Scientist: The target is a DUF3261 domain-containing protein from Halomonas: MRAPASRLAVLLLTLQLAGCAALRPAPPPAPGLAAMPTLGPVQRRLTLAPDADPQQARTLITVLSLEPERLRAVLLTPYGQRLATLVRDARGSRYESGDTPVPGEAPLPVPADWLAARLEWCLWPLEALHQAFAGSAWSAQRVGDSREIRRGGALVARIRPADPELSGTRRVLLDDRQGEYRLTIAPLKEAPP

The starting minibinder is: STEEDLAFLESIMRKFKFSEKTIKLGKKFLREFAERHGPDAPATDYIYVLFLHLYWFKVEENN

The two are predicted to dock like this:
């Protein structure tokens, strides 16, 4: 049985997926897929640490692949249970069907474009972000060994290092000031810090 | 507004079958956000982060 609040939530998610700017801020422009080399599946450990609850940091595994004109990110629990598969291509960002726990619903309670953007900010070349953001309220700028993502001049996120390599072994740290959390993207077999 | 943000948070968490305990925790974090930034501060990104953070509790509850 669905409550009225559930219908409102589905409506809001649907409108966000349809790109209706009247109900939420426009998403940041996505960088070009061609700016990244073709990359076979690589595994990364994602550690999410909210500012308000840092001792309860959560870890997921992502399997990232980049093919011509498509980003695919499979999100897994540390036990290998698939939570979602995120796809970004020329048509935008979406979750693949078939993994949802509730028929007709997204597999996760966050918009696919929101999640894709955070991954892309962390992993895409800075120049690709510059090109994507041109003419919009968004900007990406190198500051020392960091990149800063801004909207309308306000800091949204800081990412280190400024020039991450998707195939490399370096840890990437996202410090998101709008969401008040830190995200670490690390090789799966790296020792915990 | 904080009231609208709390209603949105709760509606989504109930749709995805979060427990009452986890919903109360989510609301607690969101009220604390509003205390820090004011009742009209944009909370959408923070709410999405709460969904991701708290989803792990739902997985551990094994439904």

Colleague: Every structure and change in binding described here is predicted, not measured.

Scientist: What happens with isoleucine in place of the binder's Phe57?

Colleague: Phe57, in helix 3, rests against target Arg58. The edited design is predicted to bind better and becomes the parent for the next step. Isoleucine keeps the same contact, so the contacts alone don't explain the gain.

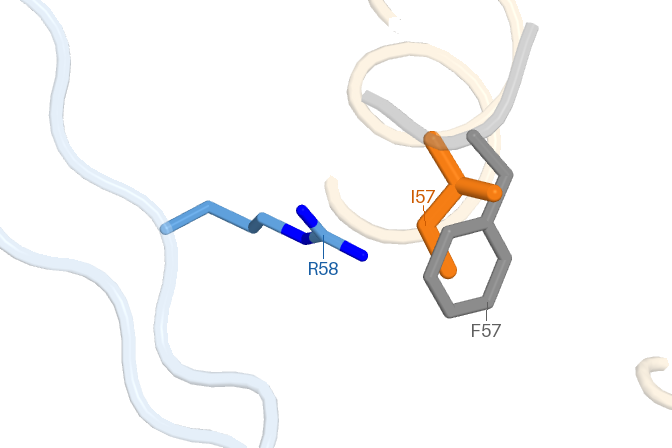
Isoleucine (orange) in place of Phe57 (gray), beside target Arg58 (blue). Throughout, dashed lines are the polar contacts of just the one model drawn; some don't hold up in repeat predictions, and the text doesn't count them.

Scientist: And phenylalanine in place of Tyr48?

Colleague: This helix 3 tyrosine lies against target Pro111 and Trp114. The edit is predicted to be very damaging, so the parent stays. No reliable bound arrangement emerges. Only the hydroxyl is removed, which suggests it matters, though no hydrogen-bond partner is evident.

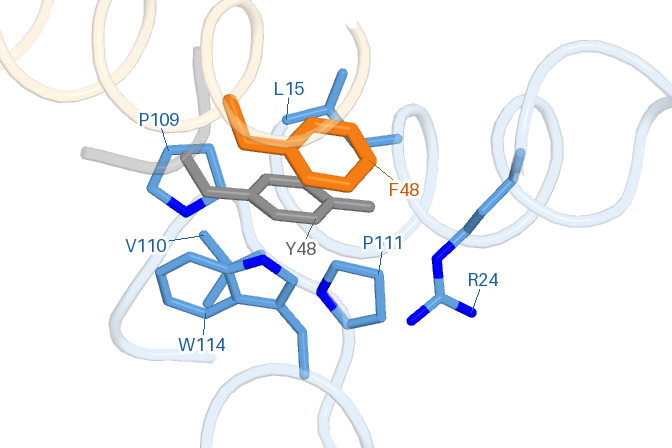
Phenylalanine in place of Tyr48, with target Pro111 and Trp114.

Scientist: What about lysine in place of Glu10, with phenylalanine in place of Leu52?

Colleague: Glu10, in helix 1, has no lasting contact, while Leu52, in helix 3, touches target Leu48. The modelled interaction gets much weaker, and both edits are dropped. Lys10 also stays free, whereas Phe52 reaches target Leu48, Leu60 and Val110. The ring may crowd that hydrophobic patch, but the charge reversal could contribute too.

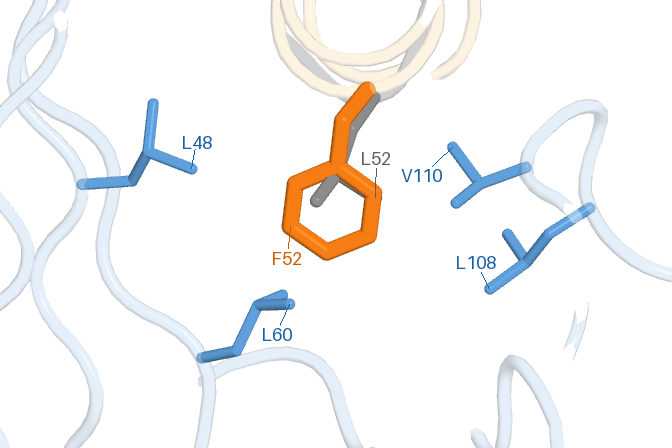
Phenylalanine in place of Leu52, among target Leu48, Leu60 and Val110.

Scientist: Next is isoleucine in place of Lys15, plus histidine in place of Trp56.

Colleague: Lys15, in helix 1, grazes target Glu105. Trp56, in helix 3, spans target Arg58, Leu60, Thr77, Pro78 and Leu83. This variant is far less likely to bind, by the model, and is set aside. Ile15 meets target Leu13, and His56 touches target Arg58, Thr59 and Leu60. The smaller, more polar ring probably covers this surface less well, although neither edit is seen alone.

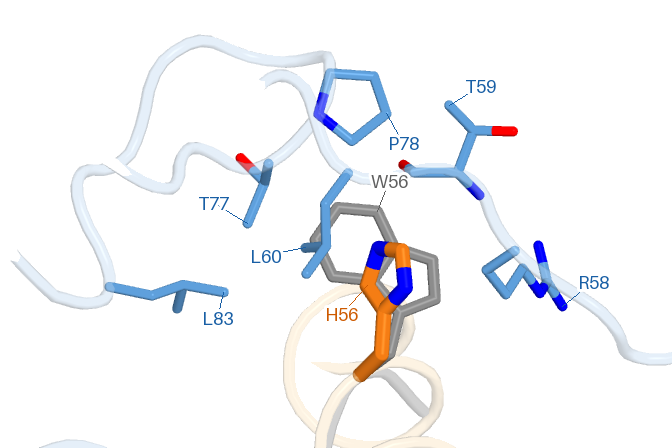
Histidine in place of Trp56, with target Arg58, Leu60, Thr77 and Pro78.

Scientist: Suppose the binder has valine in place of Phe33 and phenylalanine in place of Tyr48?

Colleague: Phe33, in helix 2, leans on target Glu180, and Tyr48 on target Pro111 and Trp114. The predicted effect is strongly negative, leaving the parent unchanged. The binder cannot be placed with confidence. The Tyr48 edit does that by itself, so this says little about valine.

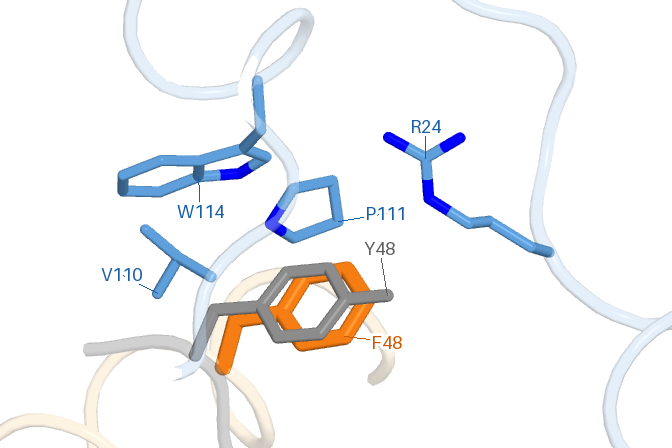
Phenylalanine in place of Tyr48, with target Val110, Pro111 and Trp114.

Scientist: How about lysine in place of Tyr48, with tyrosine in place of Phe51?

Colleague: Tyr48 covers target Pro111 and Trp114, and Phe51, a helical turn along, covers target Pro109. The pair is predicted to bind much worse and is not kept. Again the bound arrangement is uncertain. Adding a charge and a hydroxyl may suit these nonpolar rings poorly, but their effects can't be separated.

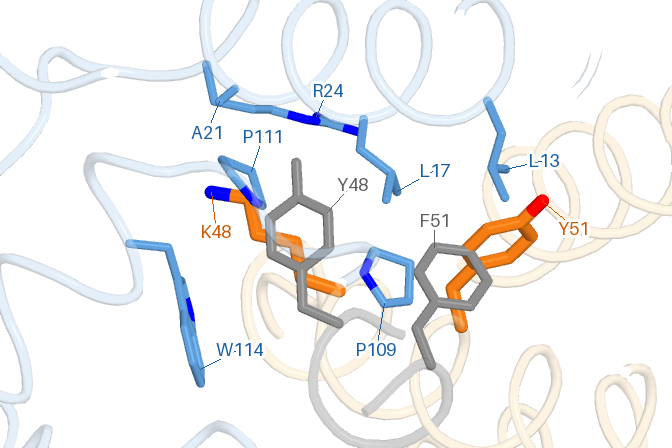
Lysine in place of Tyr48 and tyrosine in place of Phe51, with target Pro109, Pro111 and Trp114.

Scientist: What comes of lysine in place of Phe29 and glycine in place of Val49?

Colleague: Phe29, in helix 2, touches target Ala52 and Asp53. Val49, in helix 3, touches target Trp114, Gly179 and Tyr181. The modelled interaction gets stronger, and this becomes the parent. Lys29 forms a salt bridge with target Asp53, while Gly49 only brushes Trp114 and Tyr181. Binder Tyr46 gains a backbone hydrogen bond with target Gln178, though binder His53 loses its bond to target Asp53. Removing valine might let the helix settle closer, but neither edit can take sole credit.

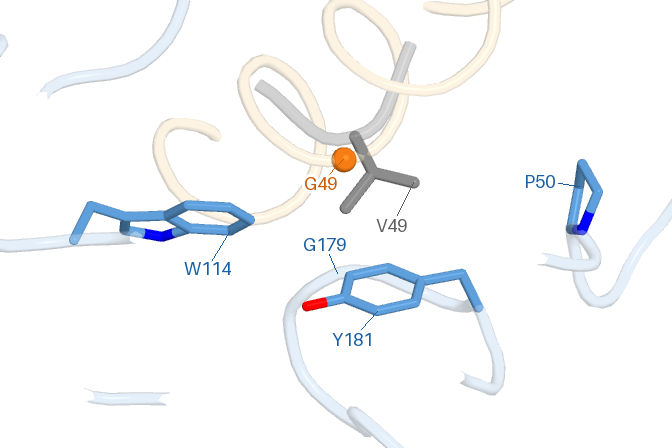
Glycine in place of Val49, near target Trp114, Gly179 and Tyr181.

Scientist: And isoleucine in place of Tyr48, together with alanine in place of Ile57?

Colleague: Tyr48 now contacts target Val110, Pro111 and Trp114, and Ile57 contacts target Arg58. This step is predicted to be highly damaging, so the parent stands. Both new residues keep those partners, leaving no obvious explanation. Smaller side chains may fill the same sites less completely.

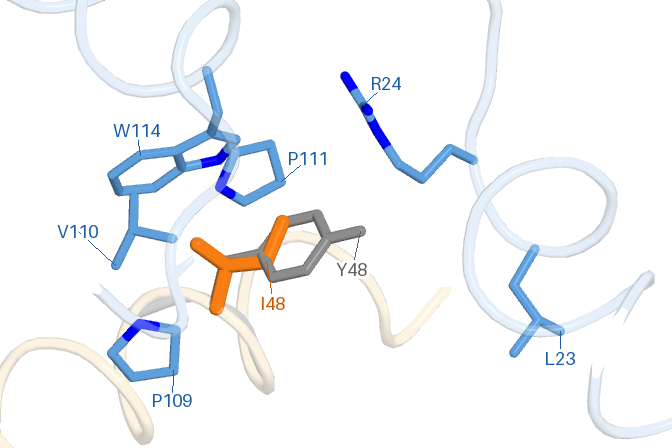
Isoleucine in place of Tyr48, against target Val110, Pro111 and Trp114.

Scientist: What does aspartate in place of Pro42 do?

Colleague: Pro42 sits in a binder loop without a regular target partner. The edit is predicted to be tolerated, with little change, and is not carried forward. Asp42 makes a salt bridge with target Arg151. However, Tyr46 loses its backbone bond and binder Asp45 lies near the like-charged target Asp176, which may offset it.

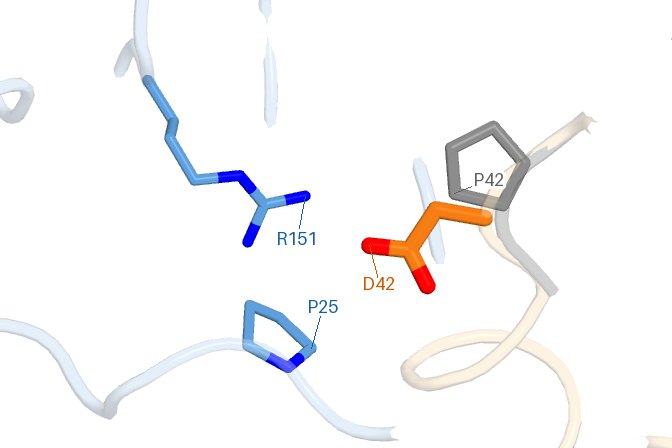
Aspartate in place of Pro42, with target Pro25 and Arg151.

Scientist: And phenylalanine in place of Tyr46?

Colleague: Tyr46, in helix 3, lies against target Glu180 and bonds through its backbone to target Gln178. Predicted binding is about the same, and the parent stays. Phenylalanine preserves both contacts, so this hydroxyl appears dispensable, unlike that of Tyr48.

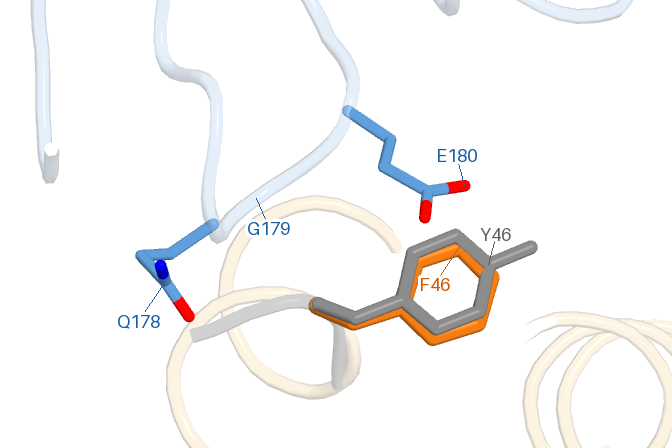
Phenylalanine in place of Tyr46, beside target Gln178 and Glu180.

Scientist: What about tyrosine in place of Phe51 and asparagine in place of Leu52?

Colleague: These helix 3 neighbours touch target Pro109 and Leu48, respectively. By the model, the variant is much less likely to bind, and it is dropped. Each new residue keeps its partner and adds target Val110. Burying polar groups against nonpolar ones probably costs them their hydrogen bonds to water, though either edit could dominate.

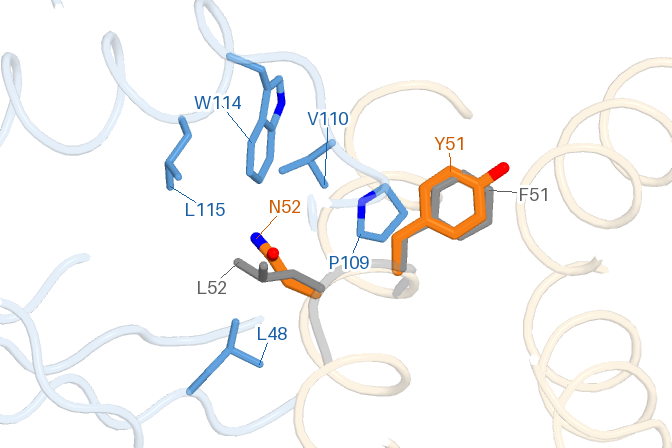
Tyrosine in place of Phe51 and asparagine in place of Leu52, with target Leu48, Pro109 and Val110.

Scientist: How does threonine in place of Lys29 fare?

Colleague: Lys29 pairs with target Asp53. The predicted effect is roughly neutral, so lysine stays. Threonine makes no persistent contact, implying that the salt bridge adds little. The earlier gain may therefore owe more to Gly49, or to removing Phe29.

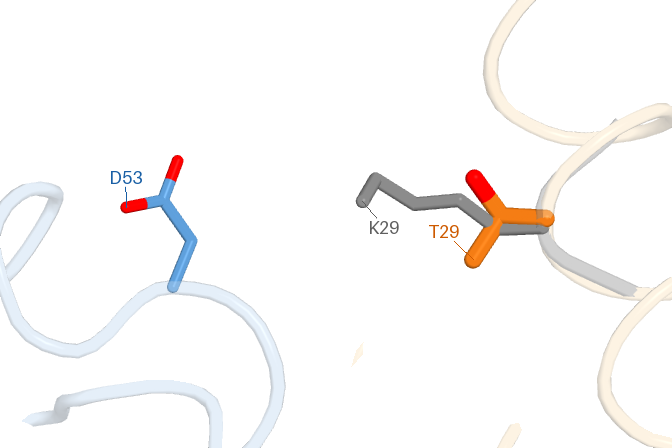
Threonine in place of Lys29, with target Asp53.

Scientist: And leucine in place of the binder's Glu60?

Colleague: Glu60, late in helix 3, forms a salt bridge with target Arg58. The modelled interaction hardly changes, and the parent is retained. The new leucine nestles against target Arg58, Leu60 and Pro78, so nonpolar contact plausibly makes up for the lost charge pair.

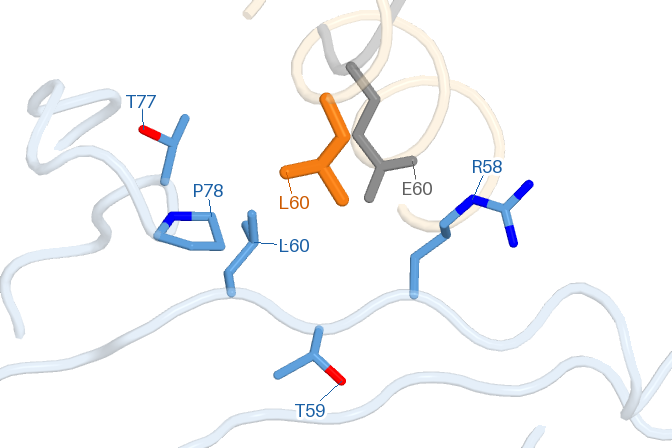
Leucine in place of Glu60, near target Arg58, Leu60 and Pro78.

Scientist: What follows from valine in place of Phe16 and isoleucine in place of Phe33?

Colleague: Phe16, in helix 1, covers target Ala106, Leu108 and Pro109, while Phe33 meets target Glu180. The design is predicted to bind far worse and is set aside. Val16 no longer reaches Ala106, and Ile33 has no stable contact. Binder Asp45 also loses its bonds to target Trp114 and Arg118, pairing with Arg151 instead. One or both rings may help seat the binder.

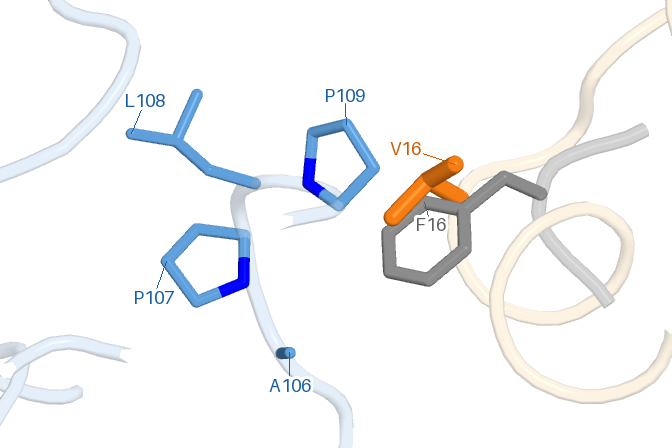
Valine in place of Phe16, with target Ala106, Leu108 and Pro109.

Scientist: And threonine in place of Ile12, with phenylalanine in place of Tyr46?

Colleague: Ile12, in helix 1, touches target Pro109, and Tyr46 touches target Gln178 and Glu180. The pair is predicted to be tolerated, without a clear gain, so the parent remains. Thr12 only skims Pro109, and Phe46 keeps both contacts. Position 12 thus seems peripheral.

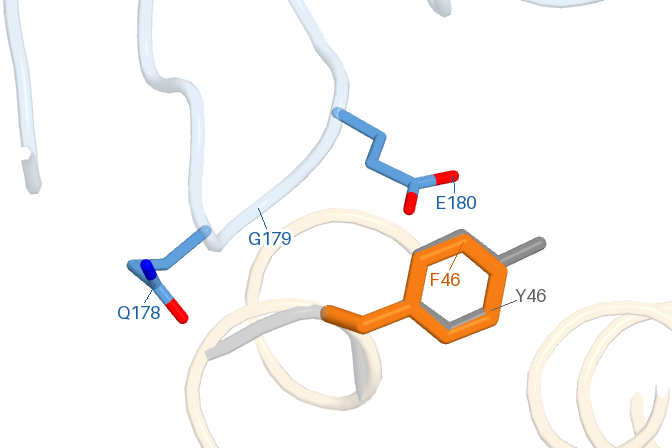
Phenylalanine in place of Tyr46, alongside target Gln178, Gly179 and Glu180.

Scientist: Which design is best overall?

Colleague: The one with lysine in place of Phe29, glycine in place of Val49 and isoleucine in place of Phe57. Its complex is confidently modelled, and it is predicted to bind far better than the start: STEEDLAFLESIMRKFKFSEKTIKLGKKKLREFAERHGPDAPATDYIYGLFLHLYWIKVEENN

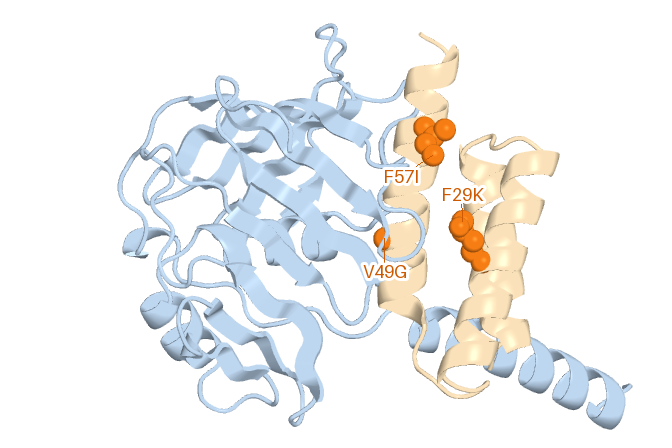
The final complex, with the target pale blue, the binder pale orange and the side chains that differ from the start as orange spheres.

Scientist: So what does this target want from a binder?

Colleague: The predictions favor a largely hydrophobic helix 3. The clearest preference is for Tyr48, hydroxyl included, against target Val110, Pro111 and Trp114. Paired edits suggest keeping aromatic Phe16 and Phe51 on the target loop around Pro109, medium-sized Leu52 on target Leu48, and broad Trp56 over target Arg58 and Leu60. Isoleucine is favored over phenylalanine at binder position 57, as is glycine at 49 combined with lysine or threonine at 29 over the starting pair.

Around that core, the best model has binder Asp45 bonded to target Trp114 and Arg118, and binder Phe33, Arg36 and His37 gathered at target Glu180. Binder positions 12, 42, 46 and 60 allow some variation, and an extra salt bridge need not improve predicted binding. The predictions disfavor replacing Tyr48 and, less certainly, shrinking the rings at 16, 33 and 56, enlarging Leu52, or adding polar groups at 51 and 52.